The target is the TATA-box-binding protein of Thermococcus.

Target sequence: MLIAMEYKIVNIVVSGHLGSQINLEKLLELDNFSYDPEYYHGGYLRLSNGLSVTIYRTGKYIIPGVKRLEDIEPSFDEMIRYLSKLIDVSNAEKPKIRNLVISGKLEEKLSLEELAIKLPNVEYDPEQFPGLILKFNKSLTVLLFNSGRFVVVGAKSLEEAENAIKKLKKLLKS

Starting nanobody, numbered sequentially along the chain: QVQLVETGGGLVQPGGSLRLSCTASGFAYTIFFVTWYRQAPGKQRELVAVIISAIDEINYTDSVRGRFTISRDNTKNMVYLQMNSLKPEDTAVYYCNVNLLSSWGQGTQVTVSS

Folding the sequences together gives this model.
Amino acid sequence: MLIAMEYKIVNIVVSGHLGSQINLEKLLELDNFSYDPEYYHGGYLRLSNGLSVTIYRTGKYIIPGVKRLEDIEPSFDEMIRYLSKLIDVSNAEKPKIRNLVISGKLEEKLSLEELAIKLPNVEYDPEQFPGLILKFNKSLTVLLFNSGRFVVVGAKSLEEAENAIKKLKKLLKS
Amino acid sequence: QVQLVETGGGLVQPGGSLRLSCTASGFAYTIFFVTWYRQAPGKQRELVAVIISAIDEINYTDSVRGRFTISRDNTKNMVYLQMNSLKPEDTAVYYCNVNLLSSWGQGTQVTVSS
Repeated sequence: MLIAMEYKIVNIVVSGHLGSQINLEKLLELDNFSYDPEYYHGGYLRLSNGLSVTIYRTGKYIIPGVKRLEDIEPSFDEMIRYLSKLIDVSNAEKPKIRNLVISGKLEEKLSLEELAIKLPNVEYDPEQFPGLILKFNKSLTVLLFNSGRFVVVGAKSLEEAENAIKKLKKLLKS
Repeated sequence: QVQLVETGGGLVQPGGSLRLSCTASGFAYTIFFVTWYRQAPGKQRELVAVIISAIDEINYTDSVRGRFTISRDNTKNMVYLQMNSLKPEDTAVYYCNVNLLSSWGQGTQVTVSS
């Protein structure tokens, strides 16, 4: 049974590999790159859309803060355009979603205390965190609040996040 | 990989103010959850304040509501706790956390002497 509610994507983190080890010091020739190994072992490339890419000397890259699925590929393409001026990125991997976060609101008021008694595999300690933490698997977690608002974290796709919402609805009705 | 460093603690008179800062060096992710905790000697660490950005909620434990303000600056990975009207019972080591990380900083000592 489908919940009649709206949800929105709050954040997407994508990552991949550039295909080789990277000389981060060389990338300092770019005006939009910063790297200070005394501070952190990764460097930061600022994109024109306001996103920052973290780049490691191993070749790993991470693009956090993406707001829409359709922004993933243009952000990757822009990163490649900057990097290709200085290094070989012809073997770079297309980005994969590592964490897709959605938020929404259920139609119902909730008693988190009652849910914590009834549901398996939940954590609820309002002295430590105001939300009920429901872990569906090692990476997929739902946070649920008294207001009926919820957050799904750790999904690798929109489908996985939507399936988590469906499972949550089923648990709440039993 | 992520290091949390709390600063801004110190000795202050009752009624005084302090601003705590938390630097999340090496943090490559968007901050969705910002928490401050405190631990007094012989007590368990307790929640002080939380920002849940994903749903636009801010909560405070009752004893600090109206006196403390939690905030963040994502562009610098900085997290803040403004503490006003400090009381002796606020004396504790204060810890920040972001995105419910399992790693902790050393904390910063706040002492309110009467």

All structures and binding outcomes here are predictions from modeled interfaces, and none was measured.

The first mutant, A28->D with F33->I in the binder's CDR1, was predicted to bind better and became the parent sequence. Residue 28 moved from target T54 to I62, while I33 kept the phenylalanine's contact with target F129 but gave up L143. Binder F32 also traded target N11 for V153. The loop may have settled more comfortably, though neither replacement was tested alone.

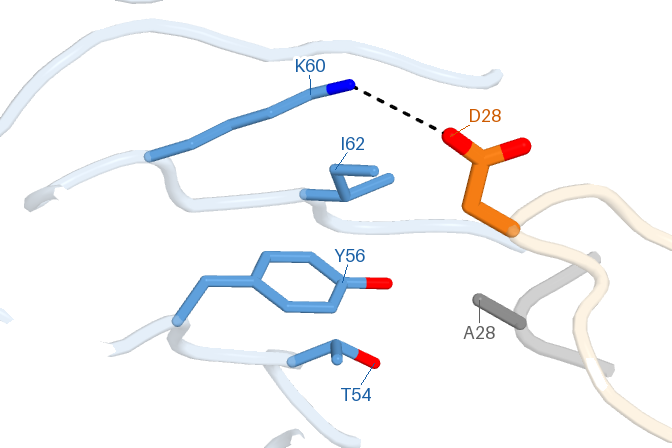
A28->D, with the old side chain in gray, the new one in orange, and target T54, Y56, K60 and I62 in blue. Each close-up shows one of several predicted models, with close polar atoms joined by dashes; the text counts only contacts that most of the models share.

With I55->L and E57->L in CDR2, predicted binding was about the same, and the parent sequence stayed. L55 still lay against target F145 and R149, adding V151 and a backbone hydrogen bond to R149. Uncharged L57 lost the glutamate's salt bridge to R149, so gains and losses may have canceled.

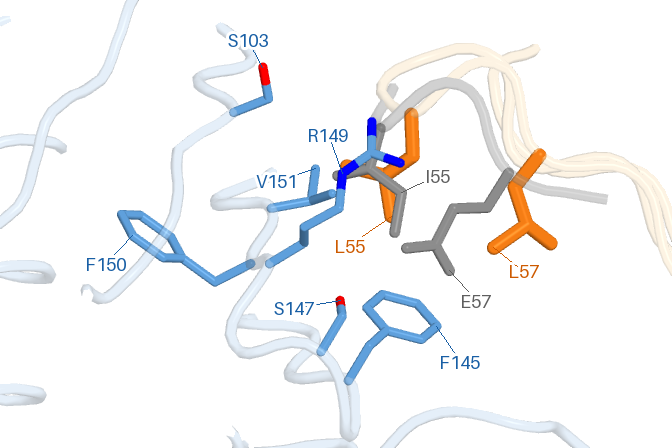
I55->L and E57->L with target F145, S147, R149 and V151.

Y29->F and I33->F in CDR1, together with L100->W in CDR3, were predicted to be very harmful. The mutant could not be placed reliably on the target, leaving no new contacts to interpret. Binder I33 and L100 had both rested on target F129, and two larger rings might have crowded that spot. F33 had been accommodated in the starting design.

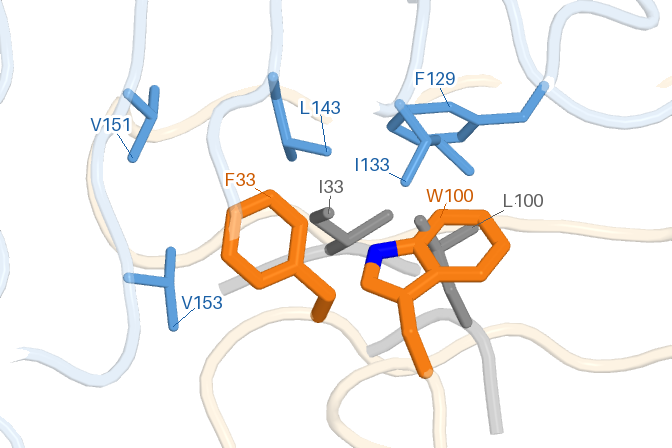
L100->W and I33->F with target F129, I133 and L143.

The mutant carrying T30->V and F32->L in CDR1 and A54->P in CDR2 was expected to be a stronger binder, and it became the parent sequence. V30 gave up the threonine's hydrogen bonds to target N11 and G65 but packed against N11 and P64. L32 contacted target V101, where F32 had contacted V153. P54 preserved the contacts with target V10 and V151 and the backbone hydrogen bond to S103. Better nonpolar fit or a loop stiffened by proline could explain the gain.

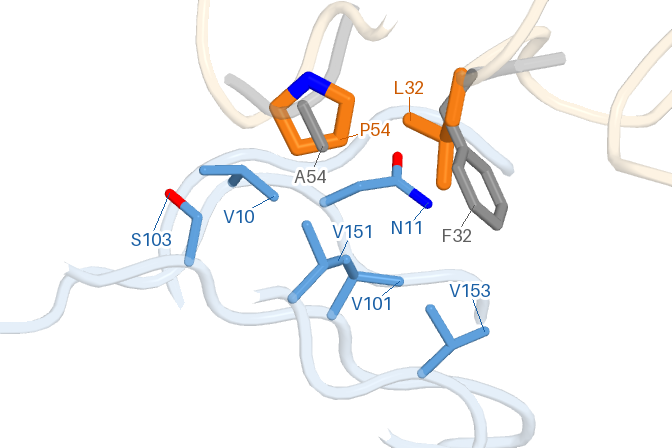
A54->P and F32->L with target V10, V101, S103 and V151.

Predicted binding was stronger with N99->F and L100->G in CDR3, and both were carried forward into the parent sequence. Binder N99 had made no lasting contact, whereas F99 lay across target I133, T141, L143 and V153. A broad ring suits this mostly nonpolar strand surface, and covering it probably outweighed losing the contact between binder L100 and target F129.

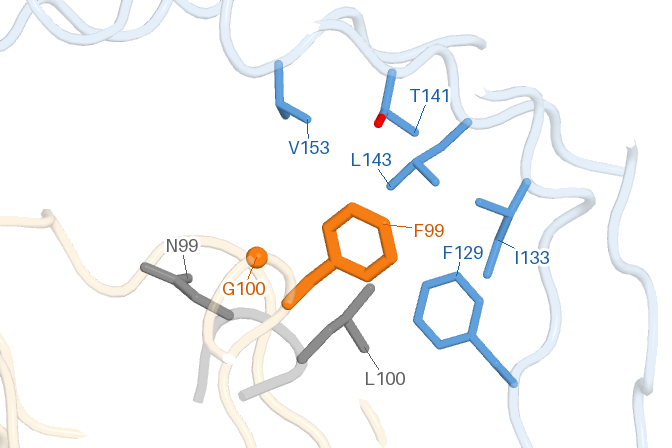
N99->F and L100->G with target F129, I133, T141, L143 and V153.

F27->L in CDR1 with E57->P in CDR2 was predicted to bind much worse. Binder F27 had rested against target Y44, but leucine only grazed I62. P57 met target F145 and lost the hydrogen bond that E57 made to S147 in this parent sequence. Binder P54 also lost target S103 and V151, and I55 lost F145, suggesting that proline at 57 disturbed the loop.

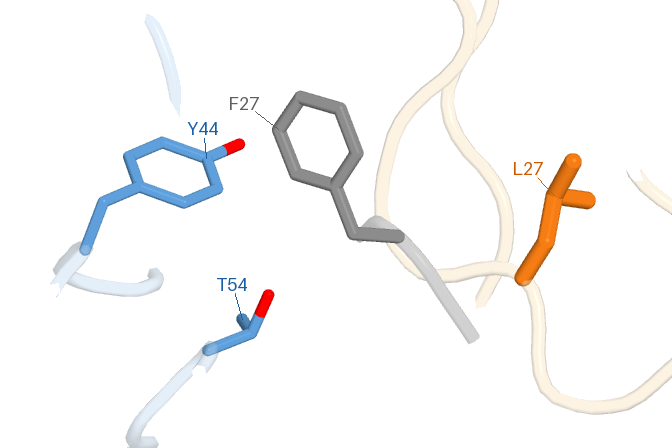
F27->L with target Y44 and T54.

The combination of I31->L in CDR1 and L101->S in CDR3 was predicted to be harmless but brought no gain, so it was not kept. Neither binder position held a steady contact with the target before or after.

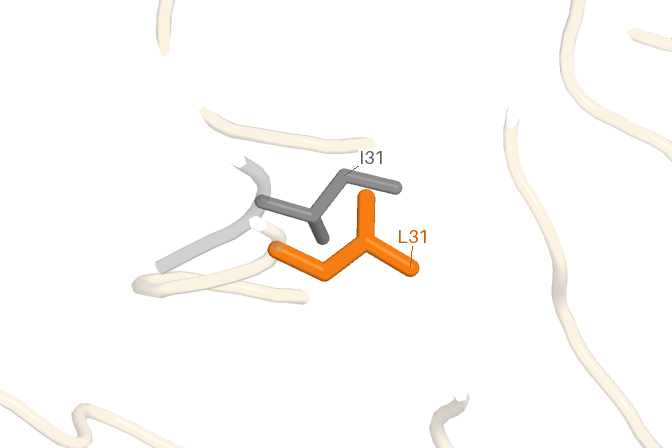
I31->L, with no target residue near enough to draw.

A mutant with G26->E in CDR1 and V50->I in CDR2 was predicted to bind more weakly. The backbone of binder G26 had hydrogen-bonded to target Y40, while E26 only brushed Y56 and K60, and binder A24 took over the bond to Y40. I50 kept target P130 and added F129. Glycine may allow a backbone shape that glutamate does not, although the effect of I50 could not be separated.

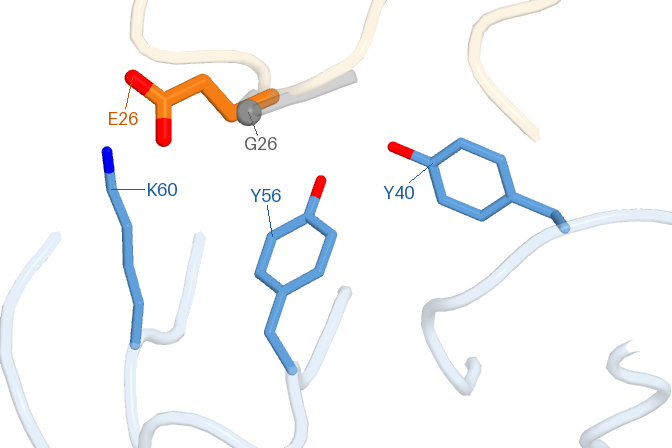
G26->E with target Y40, Y56 and K60, the old binder superimposed on the new pose.

L101->S and S102->D in CDR3 left predicted binding essentially unchanged, and the parent sequence was retained. Neither the old nor the new residues engaged the target, which probably explains why the added polarity and charge mattered little.

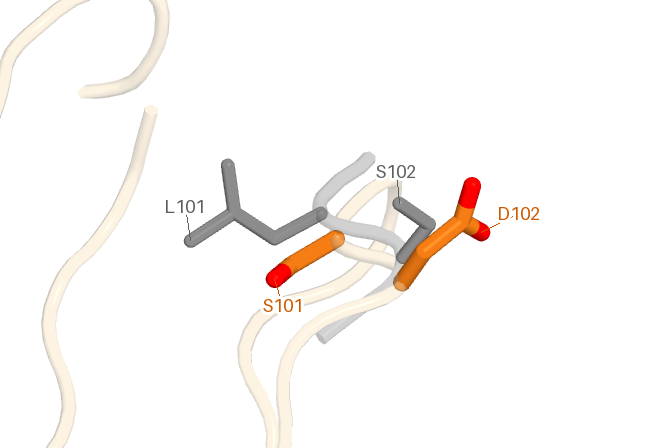
L101->S and S102->D, with no target residue close enough to show.

Predicted binding was weaker with F27->I in CDR1 and F99->L in CDR3. I27 lay against target K60 and I62 in place of Y44, and L99 retained only L143 from the patch that phenylalanine had covered. Both replacements were hydrophobic, so the loss pointed to a need for ring size or shape at one or both positions.

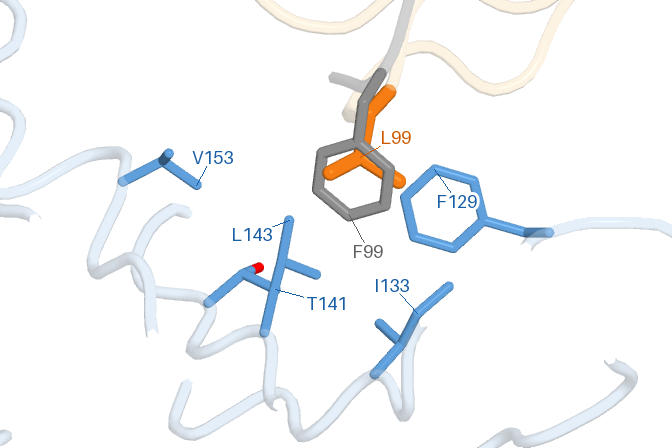
F99->L with target I133, T141, L143 and V153.

The mutant with I52->V in CDR2 and F99->I in CDR3 was expected to be a weaker binder. V52 still contacted target F145. I99 reached target F129 and L143 but left I133, T141 and V153, and binder R45 lost its backbone hydrogen bond to target Q128. Poorer coverage by residue 99 seemed the likelier cause.

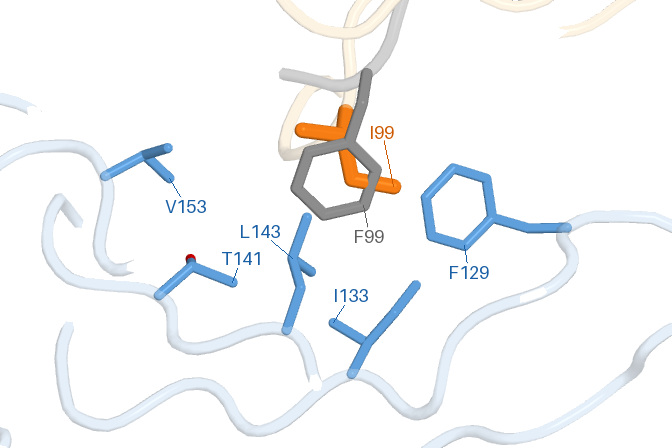
F99->I with target F129, I133, T141, L143 and V153.

I55->Y in CDR2 and F99->G in CDR3 made predicted binding far weaker. Y55 left target F145 for S103 and V151, kept R149, and hydrogen-bonded to the backbone of G104 and F150. G99, lacking a side chain, hardly reached target F129 and I133. The binder shifted and lost its hydrogen bonds to target S103 and S147. The tyrosine's new bonds evidently did not make up for these losses.

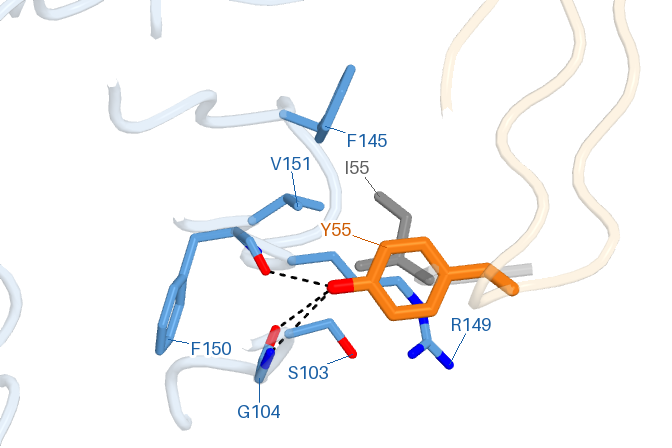
I55->Y with target S103, G104, F145, R149, F150 and V151.

I31->M in CDR1 with G100->K in CDR3 was predicted to bind about as well as the parent sequence and was not adopted. Residue 31 remained out of contact. Unlike glycine, K100 reached the target, hydrogen-bonding to T141 and the S139 backbone and packing against V153. The cost of ordering and partly desolvating a flexible lysine may have offset those contacts.

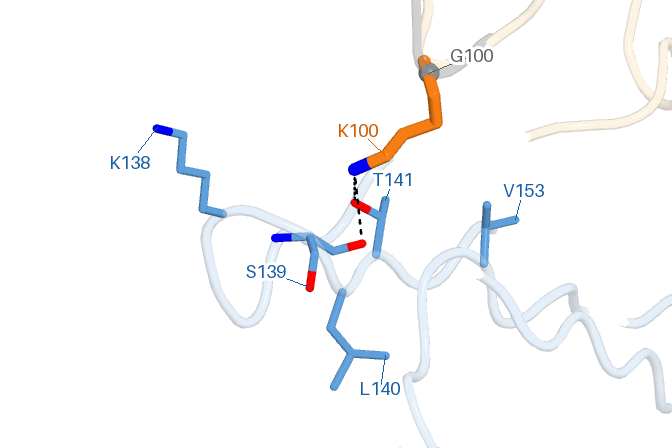
G100->K with target S139, T141 and V153.

Together, G26->W in CDR1, P54->M in CDR2 and F99->V in CDR3 were predicted to be very harmful. W26 lost the bond to target Y40 and found no steady partner. M54 kept target V10 and V151 and added V101, but lost the bond to S103. V99 contacted target F129, I133 and L143 without reaching T141 or V153. The binder shifted, and with all three loops altered, no single replacement could be blamed.

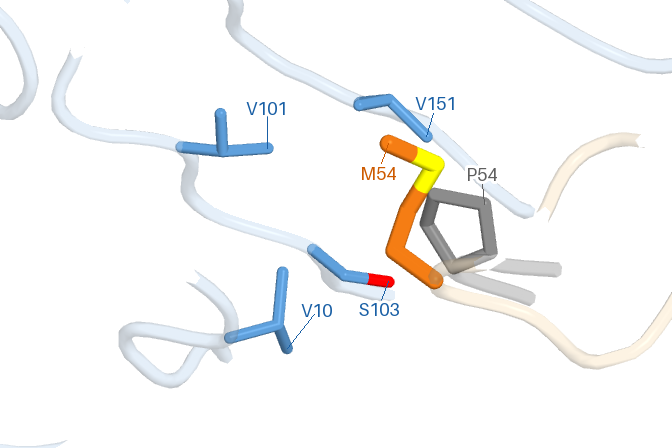
P54->M with target V10, V101, S103 and V151.

The CDR1 mutant with D28->G and I33->N was predicted to bind much more weakly, and modeling gave no trustworthy placement. Binder D28 had only skimmed target V13, Y56, K60 and I62, while I33 had packed against F129. A polar amide may be a poor partner for that ring, and glycine may have loosened the loop, but there were no new contacts to check either idea.

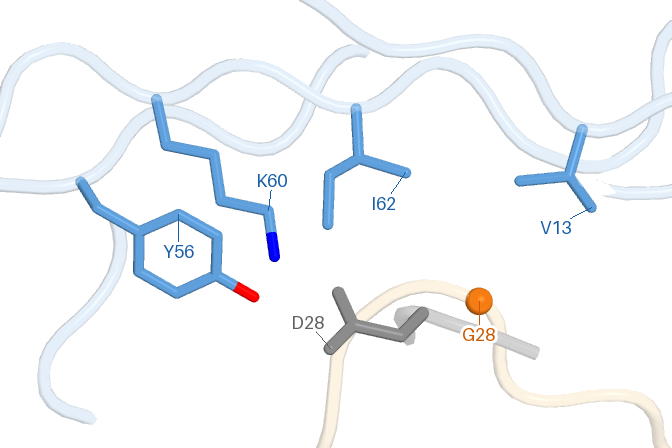
D28->G with target V13, Y56, K60 and I62, the mutant superimposed on the parent sequence's pose.

With G26->N and L32->T in CDR1, the nanobody was expected to be a far weaker binder. N26 lost the backbone bond to target Y40 and only grazed Y56. The shorter, more polar T32 scarcely reached target N11 and V101, which leucine had packed against. The loop thus seemed to lose two footholds at once.

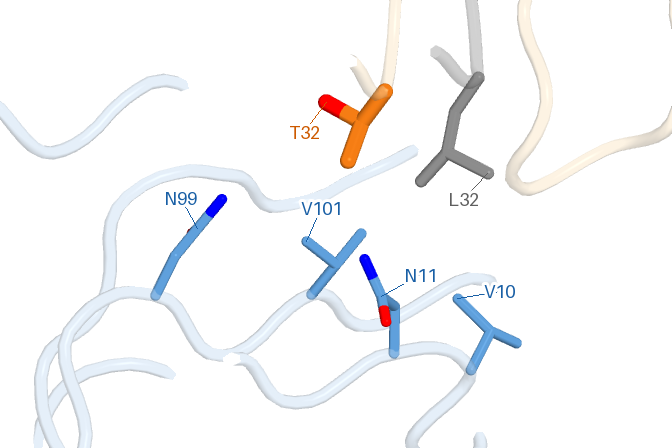
L32->T with target V10, N11, N99 and V101.

The best design was the fifth mutant, which carried A28->D, T30->V, F32->L, F33->I, A54->P, N99->F and L100->G. It had a confidently modeled interface and was predicted to bind far better than the starting nanobody.

Its sequence: QVQLVETGGGLVQPGGSLRLSCTASGFDYVILIVTWYRQAPGKQRELVAVIISPIDEINYTDSVRGRFTISRDNTKNMVYLQMNSLKPEDTAVYYCNVFGLSSWGQGTQVTVSS

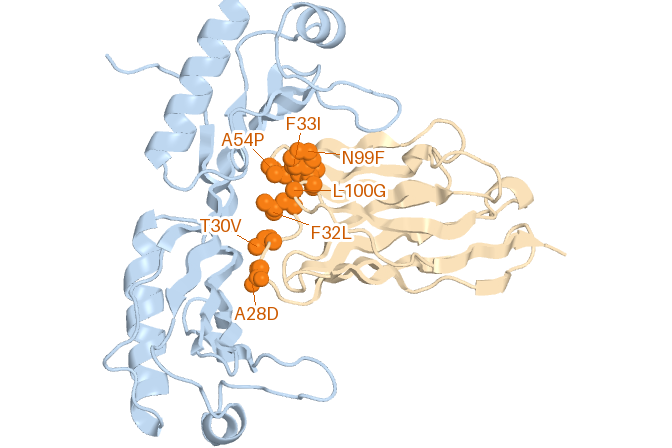
The whole final complex, with the target in pale blue, the binder in pale orange and side chains that differ from the start as orange spheres.

Overall, the predictions favored nonpolar side chains fitted to the target's strands and neighboring loops, though every replacement was tested in combination. The clearest preference was for phenylalanine at binder 99, covering target I133, T141, L143 and V153. Every mutant that put leucine, isoleucine, valine or glycine there was predicted to bind worse.

In CDR1, the favored pattern was glycine at 26 for the backbone bond to target Y40, a ring at 27 against Y44, and aliphatic residues at 30, 32 and 33 against N11, P64, V101 and F129. In CDR2, it was a compact residue at 54 beside target V10, V151 and S103, with aliphatic residues at 50, 52 and 55 against P130, F145 and R149. Binder framework residues Y37, R45 and L47 held the target loop at E127 and Q128 and were never varied. Binder positions 31, 101 and 102 tolerated the changes tried.

The predictions argued against combinations that replaced binder G26 or F27, put small polar residues at 32 or 33, introduced proline at 57, or added bulk at 54 or 55. Extra hydrogen bonds, as made by binder Y55 and K100, were not enough to improve predicted binding.